The target was the single-stranded DNA-binding protein from Bradyrhizobium, possibly just one domain of it.

Target sequence: MSIEAAFFGTLGRDAECKTSGAGKNYLRLNVRVGDGKDQQWITVAVFDDDALARADKMTKGARVYTEGRLSVSEWTGTDGAKRLGLSVMASHCRLAHIGRLKRDLDALAGRSF

Starting minibinder, 74 residues: DRRHKVVAPEIILVLKEKGKLKLEPIGPAEYEIEFEERDDMRRYYDFLKRHREAVEQNPKLRETLEELERILSQ

Folding the sequences together gives this model.
Amino acid sequence: MSIEAAFFGTLGRDAECKTSGAGKNYLRLNVRVGDGKDQQWITVAVFDDDALARADKMTKGARVYTEGRLSVSEWTGTDGAKRLGLSVMASHCRLAHIGRLKRDLDALAGRSF
Amino acid sequence: DRRHKVVAPEIILVLKEKGKLKLEPIGPAEYEIEFEERDDMRRYYDFLKRHREAVEQNPKLRETLEELERILSQ
């Protein structure tokens, strides 16, 4: 049973084009979700051809909407500490501009009189 | 153009536990999101609609779903 995930996030580095063991090209993304102490890093693999065609626009700091299947794994660091890894096999990943806070939008609308 | 813009929470995570779905928005903040194309917005709407029962338990997501229905019905 898989977990479905949809999220908006920010690329922590430029997308990397990779080849799977089955020979299919995909993008690997490191997506930050949230900010400050609540931030989470999700490793995303995108096999969608439209995303591959846009790889040159998926640079550090780009904002994306991602939809896919989430996996959680445990791994042990070189220091012996156990860590959780979040990864998503994305069926969809596209640029999505994250604009103003709703609070600021409400203030601007009230001032446009 | 407002046809590609919706106010939404930053993250949605769907967990399935004993037949129940739970959405986990990461924080209280909402942002205006602008998709590059309406088909991307429709895909987000379809995601929320597939999980309507869970969405309706969260007032902010419920408002987002209602706004998407208005925008995409045009």

The site was made mostly of β-strands, and the binder met it in three places. Its second strand paired with the target's N-terminal strand, around Glu4 to Phe8. Its fourth strand ran along the target's His97 to Lys102. Its first helix lay across a face formed by the target's Ala6, Phe8, Tyr65, Glu67, His92 and Arg94.

All the structures and outcomes here were computed, with each predicted complex judged at its interface, and none was measured. Every mutation was made in the binder and compared with the reference, meaning the best design up to that point.

Mutating Glu36 to His left computed binding about where it was. This loop residue rested against the target's Leu95, and histidine did the same, so the contact did not seem to need a negative charge. The binder's Arg43 picked up a hydrogen bond to the target's His92, to no evident benefit.

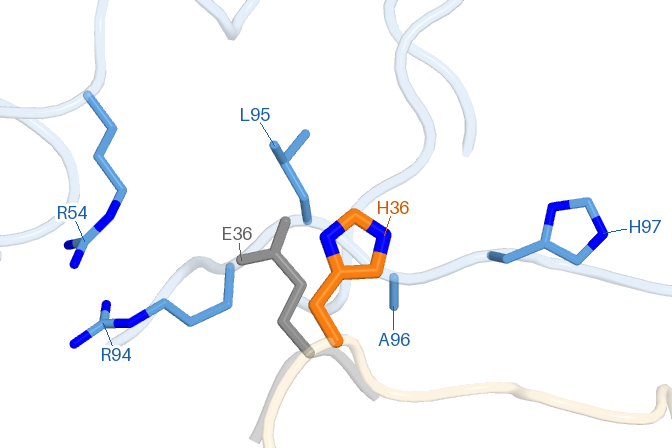
Glu36 to His near the target's Arg94, Leu95 and His97, with the old side chain in gray, the new one in orange and target residues in blue. Only one of the repeated predictions is pictured each time, with dashes for its possible hydrogen bonds; the text counts only contacts that most of the models share.

Lys16 to Asp also made little difference to the prediction. The lysine, in the loop after the second strand, only grazed the target's Met1, and the aspartate had no consistent contact. Reversing the charge apparently disturbed little.

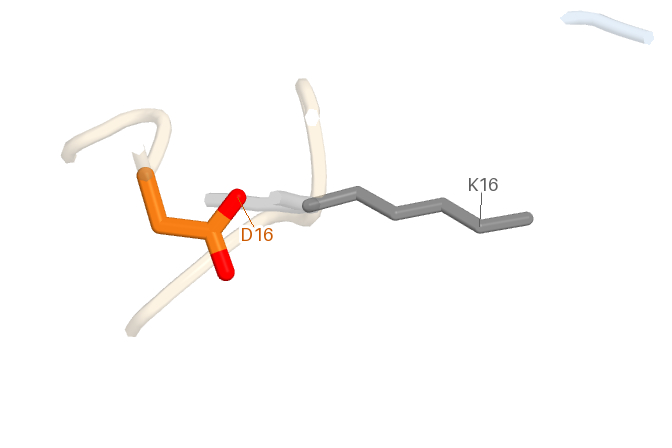
Lys16 to Asp, with the old binder laid onto the new pose and no target residue near enough to draw.

With Glu32 to Phe, the design was expected to be a weaker binder. Glu32, in the fourth strand, had made backbone hydrogen bonds with the target's Gly99 and Arg100 and packed against its Leu105. The mutant could not be placed on the target with confidence, so I could only suspect that a bulky ring interfered with the strand pairing.

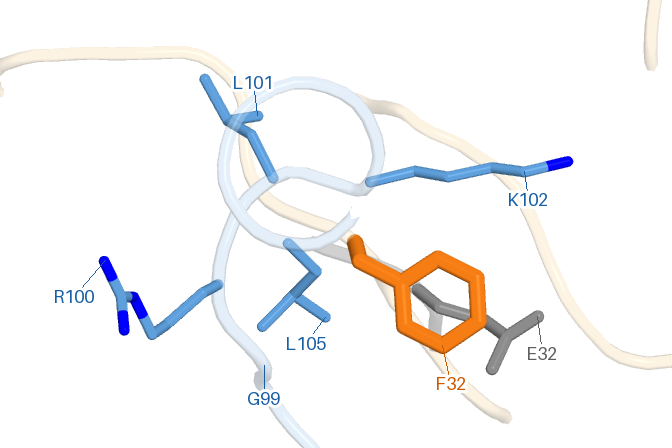
Glu32 to Phe beside the target's Gly99, Arg100 and Leu105.

Computed binding went down for Phe47 to Leu. From the helix, the phenylalanine had covered the target's Glu4, Ala5, Ala6 and Glu67, whereas leucine only brushed Ala6, Tyr65 and Glu67. Nearby, the binder's Arg50 lost its salt bridge to the target's Glu67, and its His51 lost a hydrogen bond to the target's Glu4. The broad ring probably seated this end of the helix in a way the smaller leucine could not.

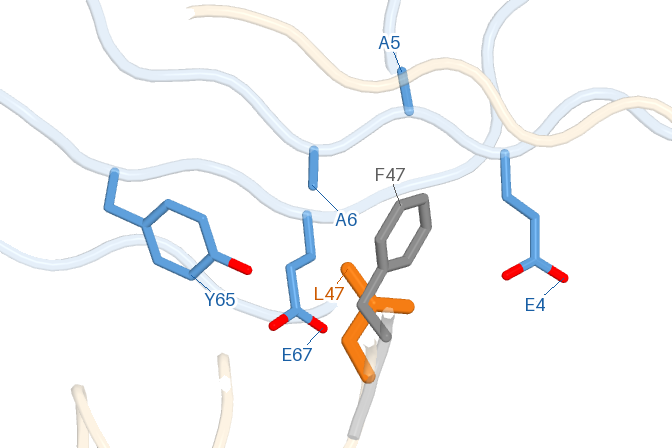
Phe47 to Leu over the target's Glu4, Ala5, Ala6, Tyr65 and Glu67.

The Arg43 to Tyr mutant was about as likely to bind as the reference, by the model. This helix arginine had formed a salt bridge with the target's Glu67, hydrogen-bonded to its Ser91 and leaned on its His92. Tyrosine gave up the first two, but packed against His92 and Arg94 and hydrogen-bonded to the latter. It looked like an even trade.

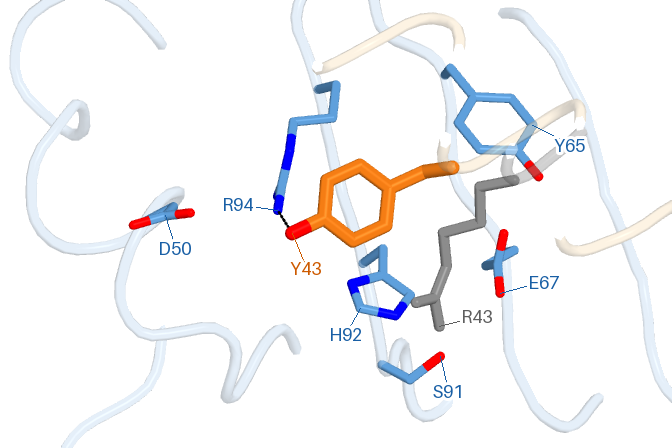
Arg43 to Tyr among the target's Glu67, Ser91, His92 and Arg94.

Ile33 to Asp made the design less likely to bind, by the model. The isoleucine had reached from the fourth strand to the target's Phe8 and Ile98, and with aspartate no reliable complex emerged. A carboxylate is costly to bury against such nonpolar groups, and aspartate is a poor strand former, so either could have been responsible.

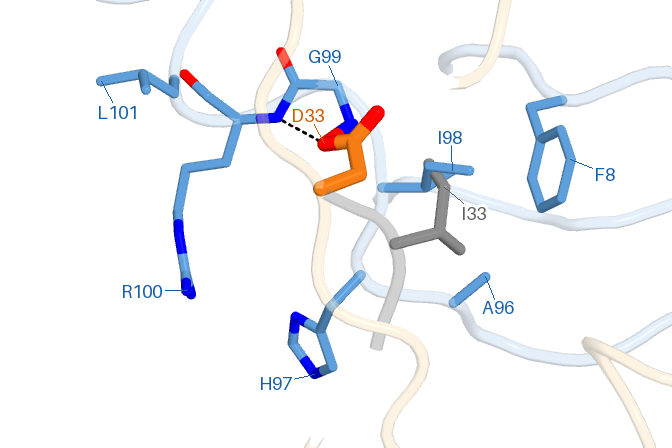
Ile33 to Asp near the target's Phe8 and Ile98.

Predicted binding held steady with Tyr31 to Phe. Both rings packed from the fourth strand against the target's Ile98 and Leu101, suggesting that the hydroxyl had contributed little.

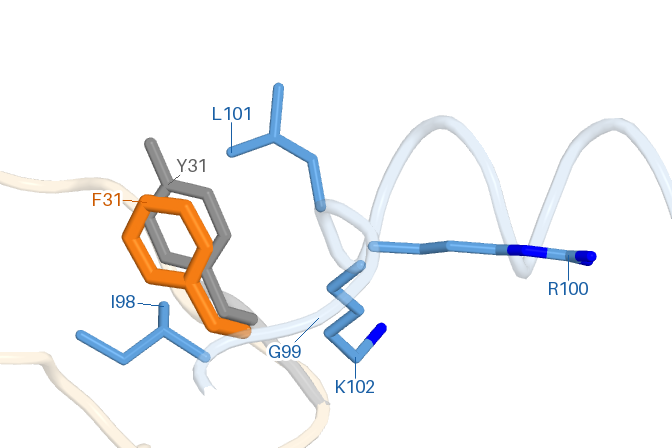
Tyr31 to Phe beside the target's Ile98 and Leu101.

With Tyr31 to Arg, computed binding went up sharply. The arginine gave up the ring's contact with the target's Ile98 but kept Leu101 and added packing against Arg100. It also formed a salt bridge with the target's Asp35 and a hydrogen bond to the backbone of its Gly99. The long aliphatic stem could evidently do some of the ring's packing, while the guanidinium reached polar partners that the ring had left unused. This mutant became the reference.

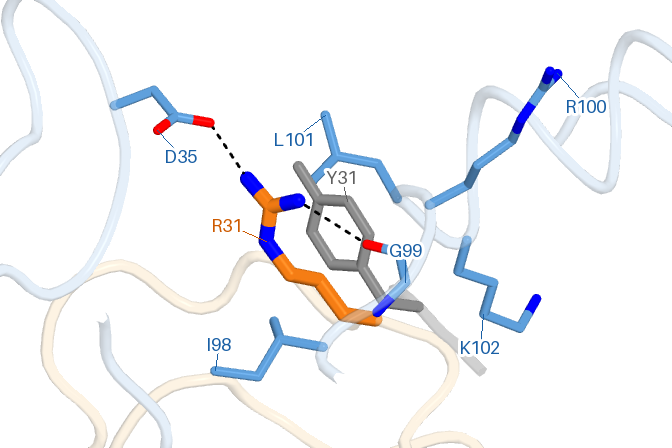
Tyr31 to Arg with the target's Asp35, Ile98, Gly99, Arg100 and Leu101.

On that background, Lys16 to Met was expected to be a much weaker binder. In the new reference, Lys16 made a backbone hydrogen bond with the target's Ser2, extending the pairing of the second strand. Methionine lost that bond and only skimmed the target's Met1. Since the bond belonged to the main chain, any effect of the side chain on it was presumably indirect.

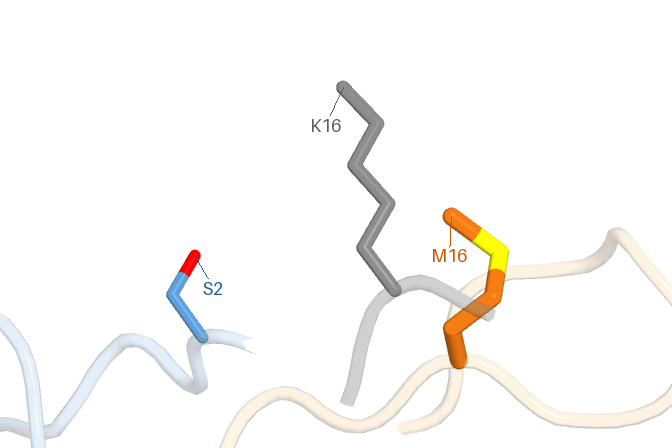
Lys16 to Met beside the target's Ser2.

Computed binding fell steeply with Val14 to Asn. The residue kept its backbone hydrogen bond with the target's Glu4, and the asparagine even packed against that residue, but the bond between the binder's Lys16 and the target's Ser2 disappeared. β-branched valine favors an extended backbone far more than asparagine does, so the end of the second strand may have loosened.

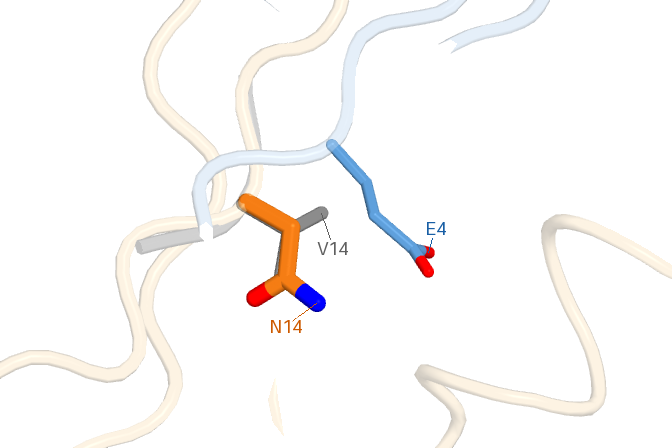
Val14 to Asn next to the target's Glu4.

Asp40 to His was expected to be a stronger binder. Both side chains packed from the helix against the target's Arg94. The aspartate had formed a salt bridge with it in the starting design, but no longer did in the reference, so there was none to lose. With histidine, the binder's Arg43 regained its hydrogen bond to the target's Ser91. An imidazole can lie well against an arginine and may have settled the helix, though the contacts changed too little to be sure. His40 was carried forward with Arg31 in the new reference.

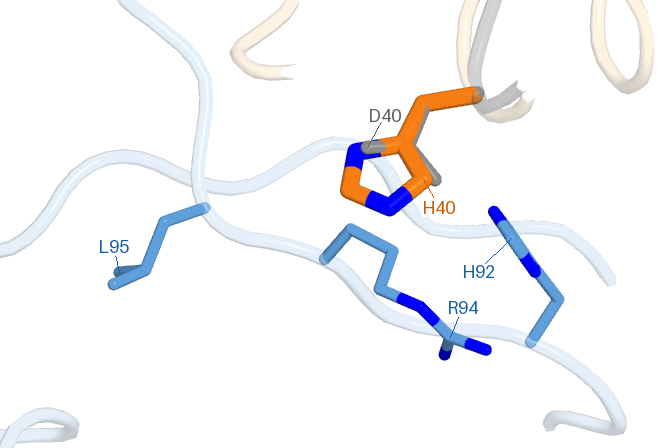
Asp40 to His near the target's His92, Arg94 and Leu95.

Lys16 to Met, tried on this updated reference, again made the design far less likely to bind, by the model. The backbone bond to the target's Ser2 went, leaving only glancing contact with its Met1 and Ser2. New packing between the binder's Leu13 and the target's Leu70 did not make up for the change.

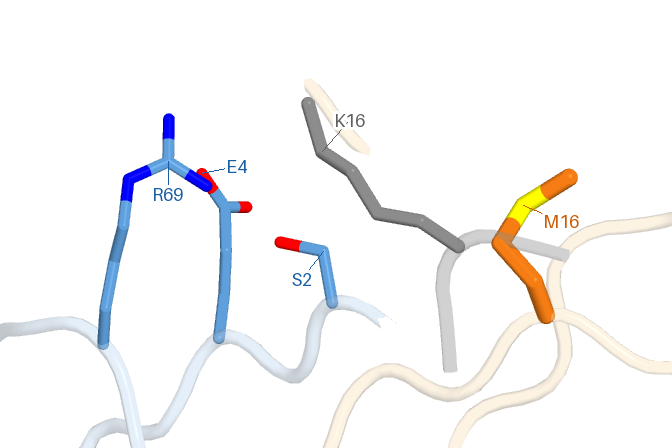
Lys16 to Met with the target's Ser2, Glu4 and Arg69.

Arg31 to Trp sent computed binding a long way down. Tryptophan packed on the target's Ile98 and Leu101, just as tyrosine and phenylalanine had, and forfeited the salt bridge to Asp35, the hydrogen bond to Gly99 and the contact with Arg100. The binder's Leu13 also came off the target's Ile3. That supported the idea that arginine's polar contacts mattered more here than sheer bulk.

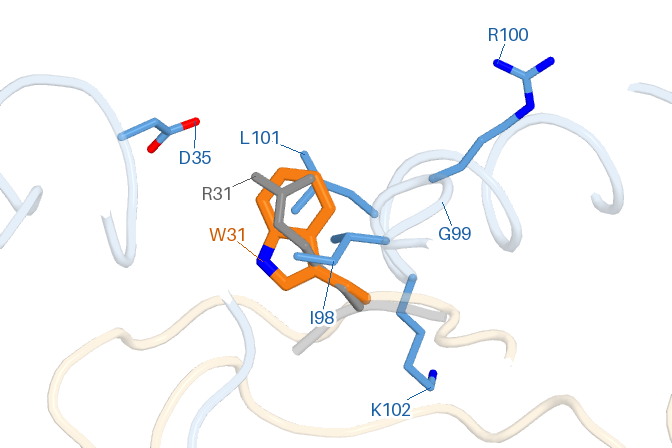
Arg31 to Trp with the target's Asp35, Ile98, Gly99 and Leu101.

For Lys16 to Glu, predicted binding was essentially unchanged. Like methionine, glutamate lost the backbone bond to the target's Ser2 and only brushed Met1 and Ser2, so losing that bond could not by itself explain methionine's penalty. This peripheral loop may simply have preferred a charged residue of either sign to a hydrophobic one, but the contacts did not settle the matter.

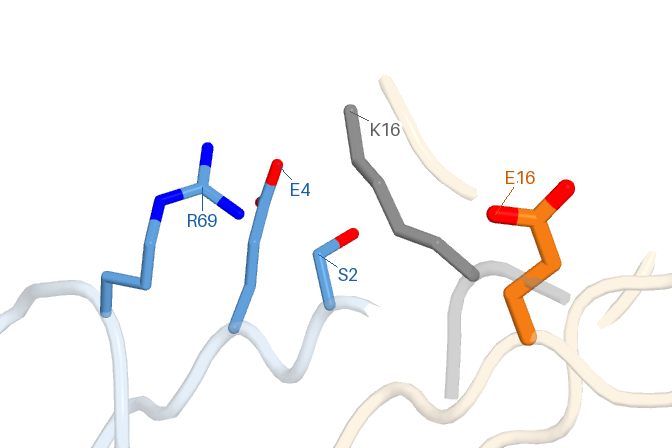
Lys16 to Glu with the target's Ser2, Glu4 and Arg69.

Tyr44 to Phe was expected to bind about as well as the reference. The helix tyrosine had packed on the target's Ala6, Phe8 and Tyr65, and phenylalanine kept the two aromatic partners while losing Ala6. The ring appeared to be doing the work, with the hydroxyl dispensable.

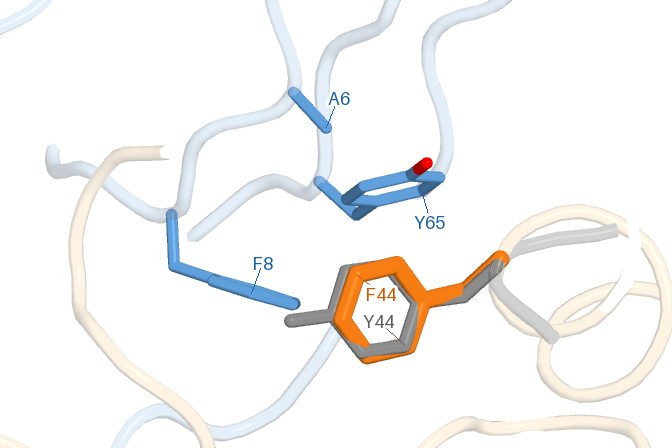
Tyr44 to Phe against the target's Ala6, Phe8 and Tyr65.

By the model, Glu10 to Gly was much less likely to bind. Glu10, in the loop entering the second strand, had made a backbone hydrogen bond with the target's Phe8, which glycine hardly reached. Farther along, the binder's Leu13 lost its packing on the target's Ile3. Removing the side chain may have shifted how the whole strand sat.

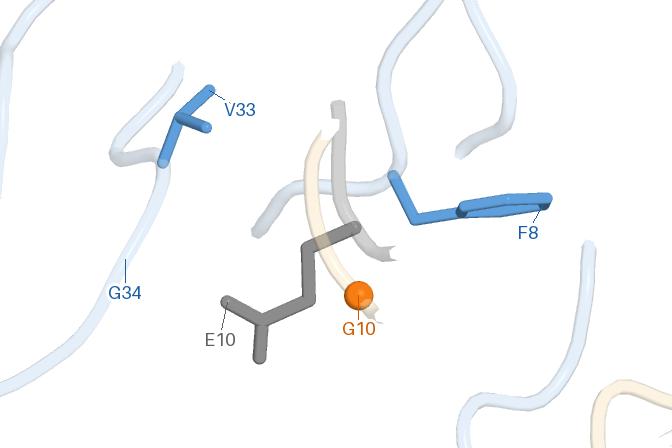
Glu10 to Gly near the target's Phe8, Val33 and Gly34.

Arg43 to Lys gave a large drop in computed binding. Lysine still touched the target's His92, but missed both the salt bridge to Glu67 and the hydrogen bond to Ser91, and its positive charge sat close to the target's Arg94. Tyrosine had lost the same bonds without penalty in the starting design, but it had engaged Arg94 favorably. Lysine probably suffered by offering repulsion in place of that compensation. A new salt bridge from the binder's Glu37 to the target's Arg54 did not rescue it.

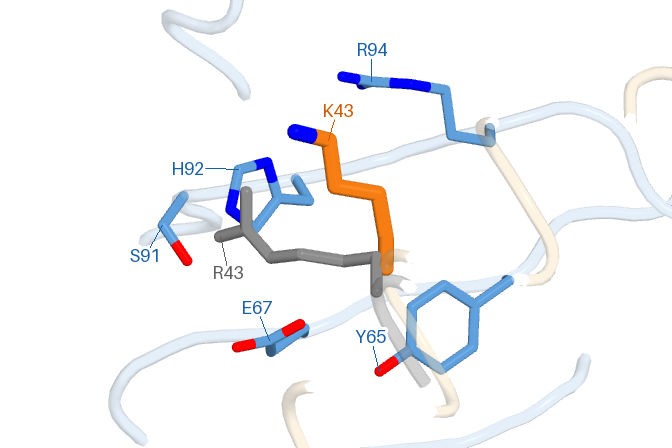
Arg43 to Lys among the target's Glu67, Ser91, His92 and Arg94.

The Glu10 to Ala mutant was expected to be a far weaker binder. Alanine kept the backbone bond to the target's Phe8, so neither that bond nor glycine's flexibility could account for both results at this position. Both mutants lost the packing of the binder's Leu13 on the target's Ile3. The glutamate side chain seemed to matter, although its direct contacts did not show why.

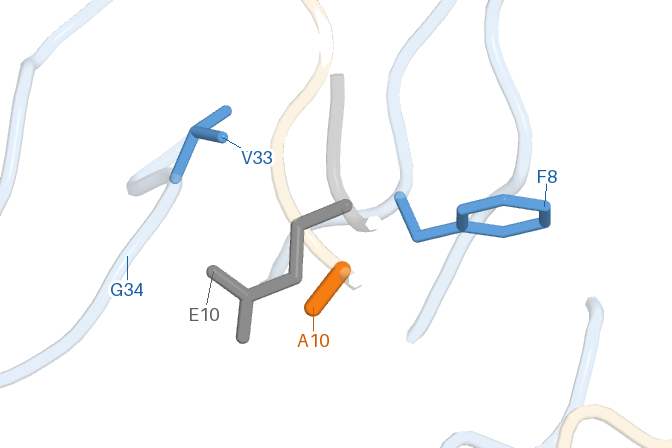
Glu10 to Ala near the target's Phe8, Val33 and Gly34.

The best design overall carried Tyr31 to Arg and Asp40 to His. It was expected to be a much stronger binder than the starting design, and its interface was predicted with confidence.

Final sequence: DRRHKVVAPEIILVLKEKGKLKLEPIGPAEREIEFEERDHMRRYYDFLKRHREAVEQNPKLRETLEELERILSQ

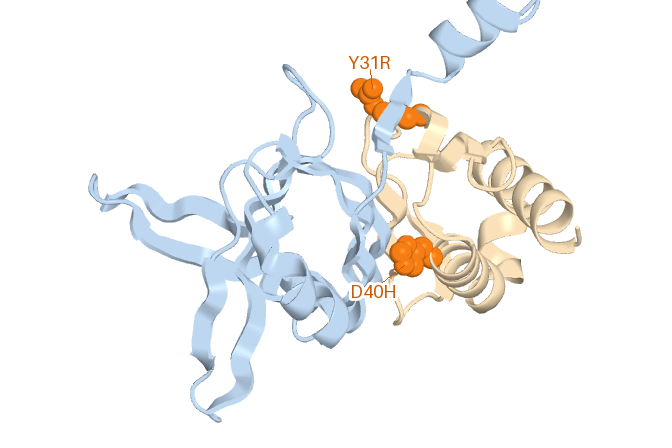
The whole final complex, with the target in pale blue, the binder in pale orange and the side chains of Arg31 and His40 as orange spheres.

Taken together, the predictions favored a binder that paired backbone to backbone with both the target's N-terminal strand and its His97 to Lys102 stretch. In and around the second strand, that meant keeping glutamate at binder position 10 over a small residue, valine at 14 over asparagine, and a charged side chain at 16 over methionine. In the fourth strand, they favored arginine at 31 over any aromatic tried, reaching the target's Asp35 and Gly99. They also favored glutamate over a ring at 32, and nonpolar isoleucine over an acid at 33, against the target's Phe8 and Ile98.

On the binder's helix, the predictions favored histidine at 40 against the target's Arg94, an aromatic ring at 44 on its Phe8 and Tyr65, and phenylalanine over leucine at 47. Position 43 suited arginine or, in the starting design, tyrosine, each able to pack on the target's His92 while making a polar contact nearby. Lysine was the one to avoid there, despite sharing arginine's charge.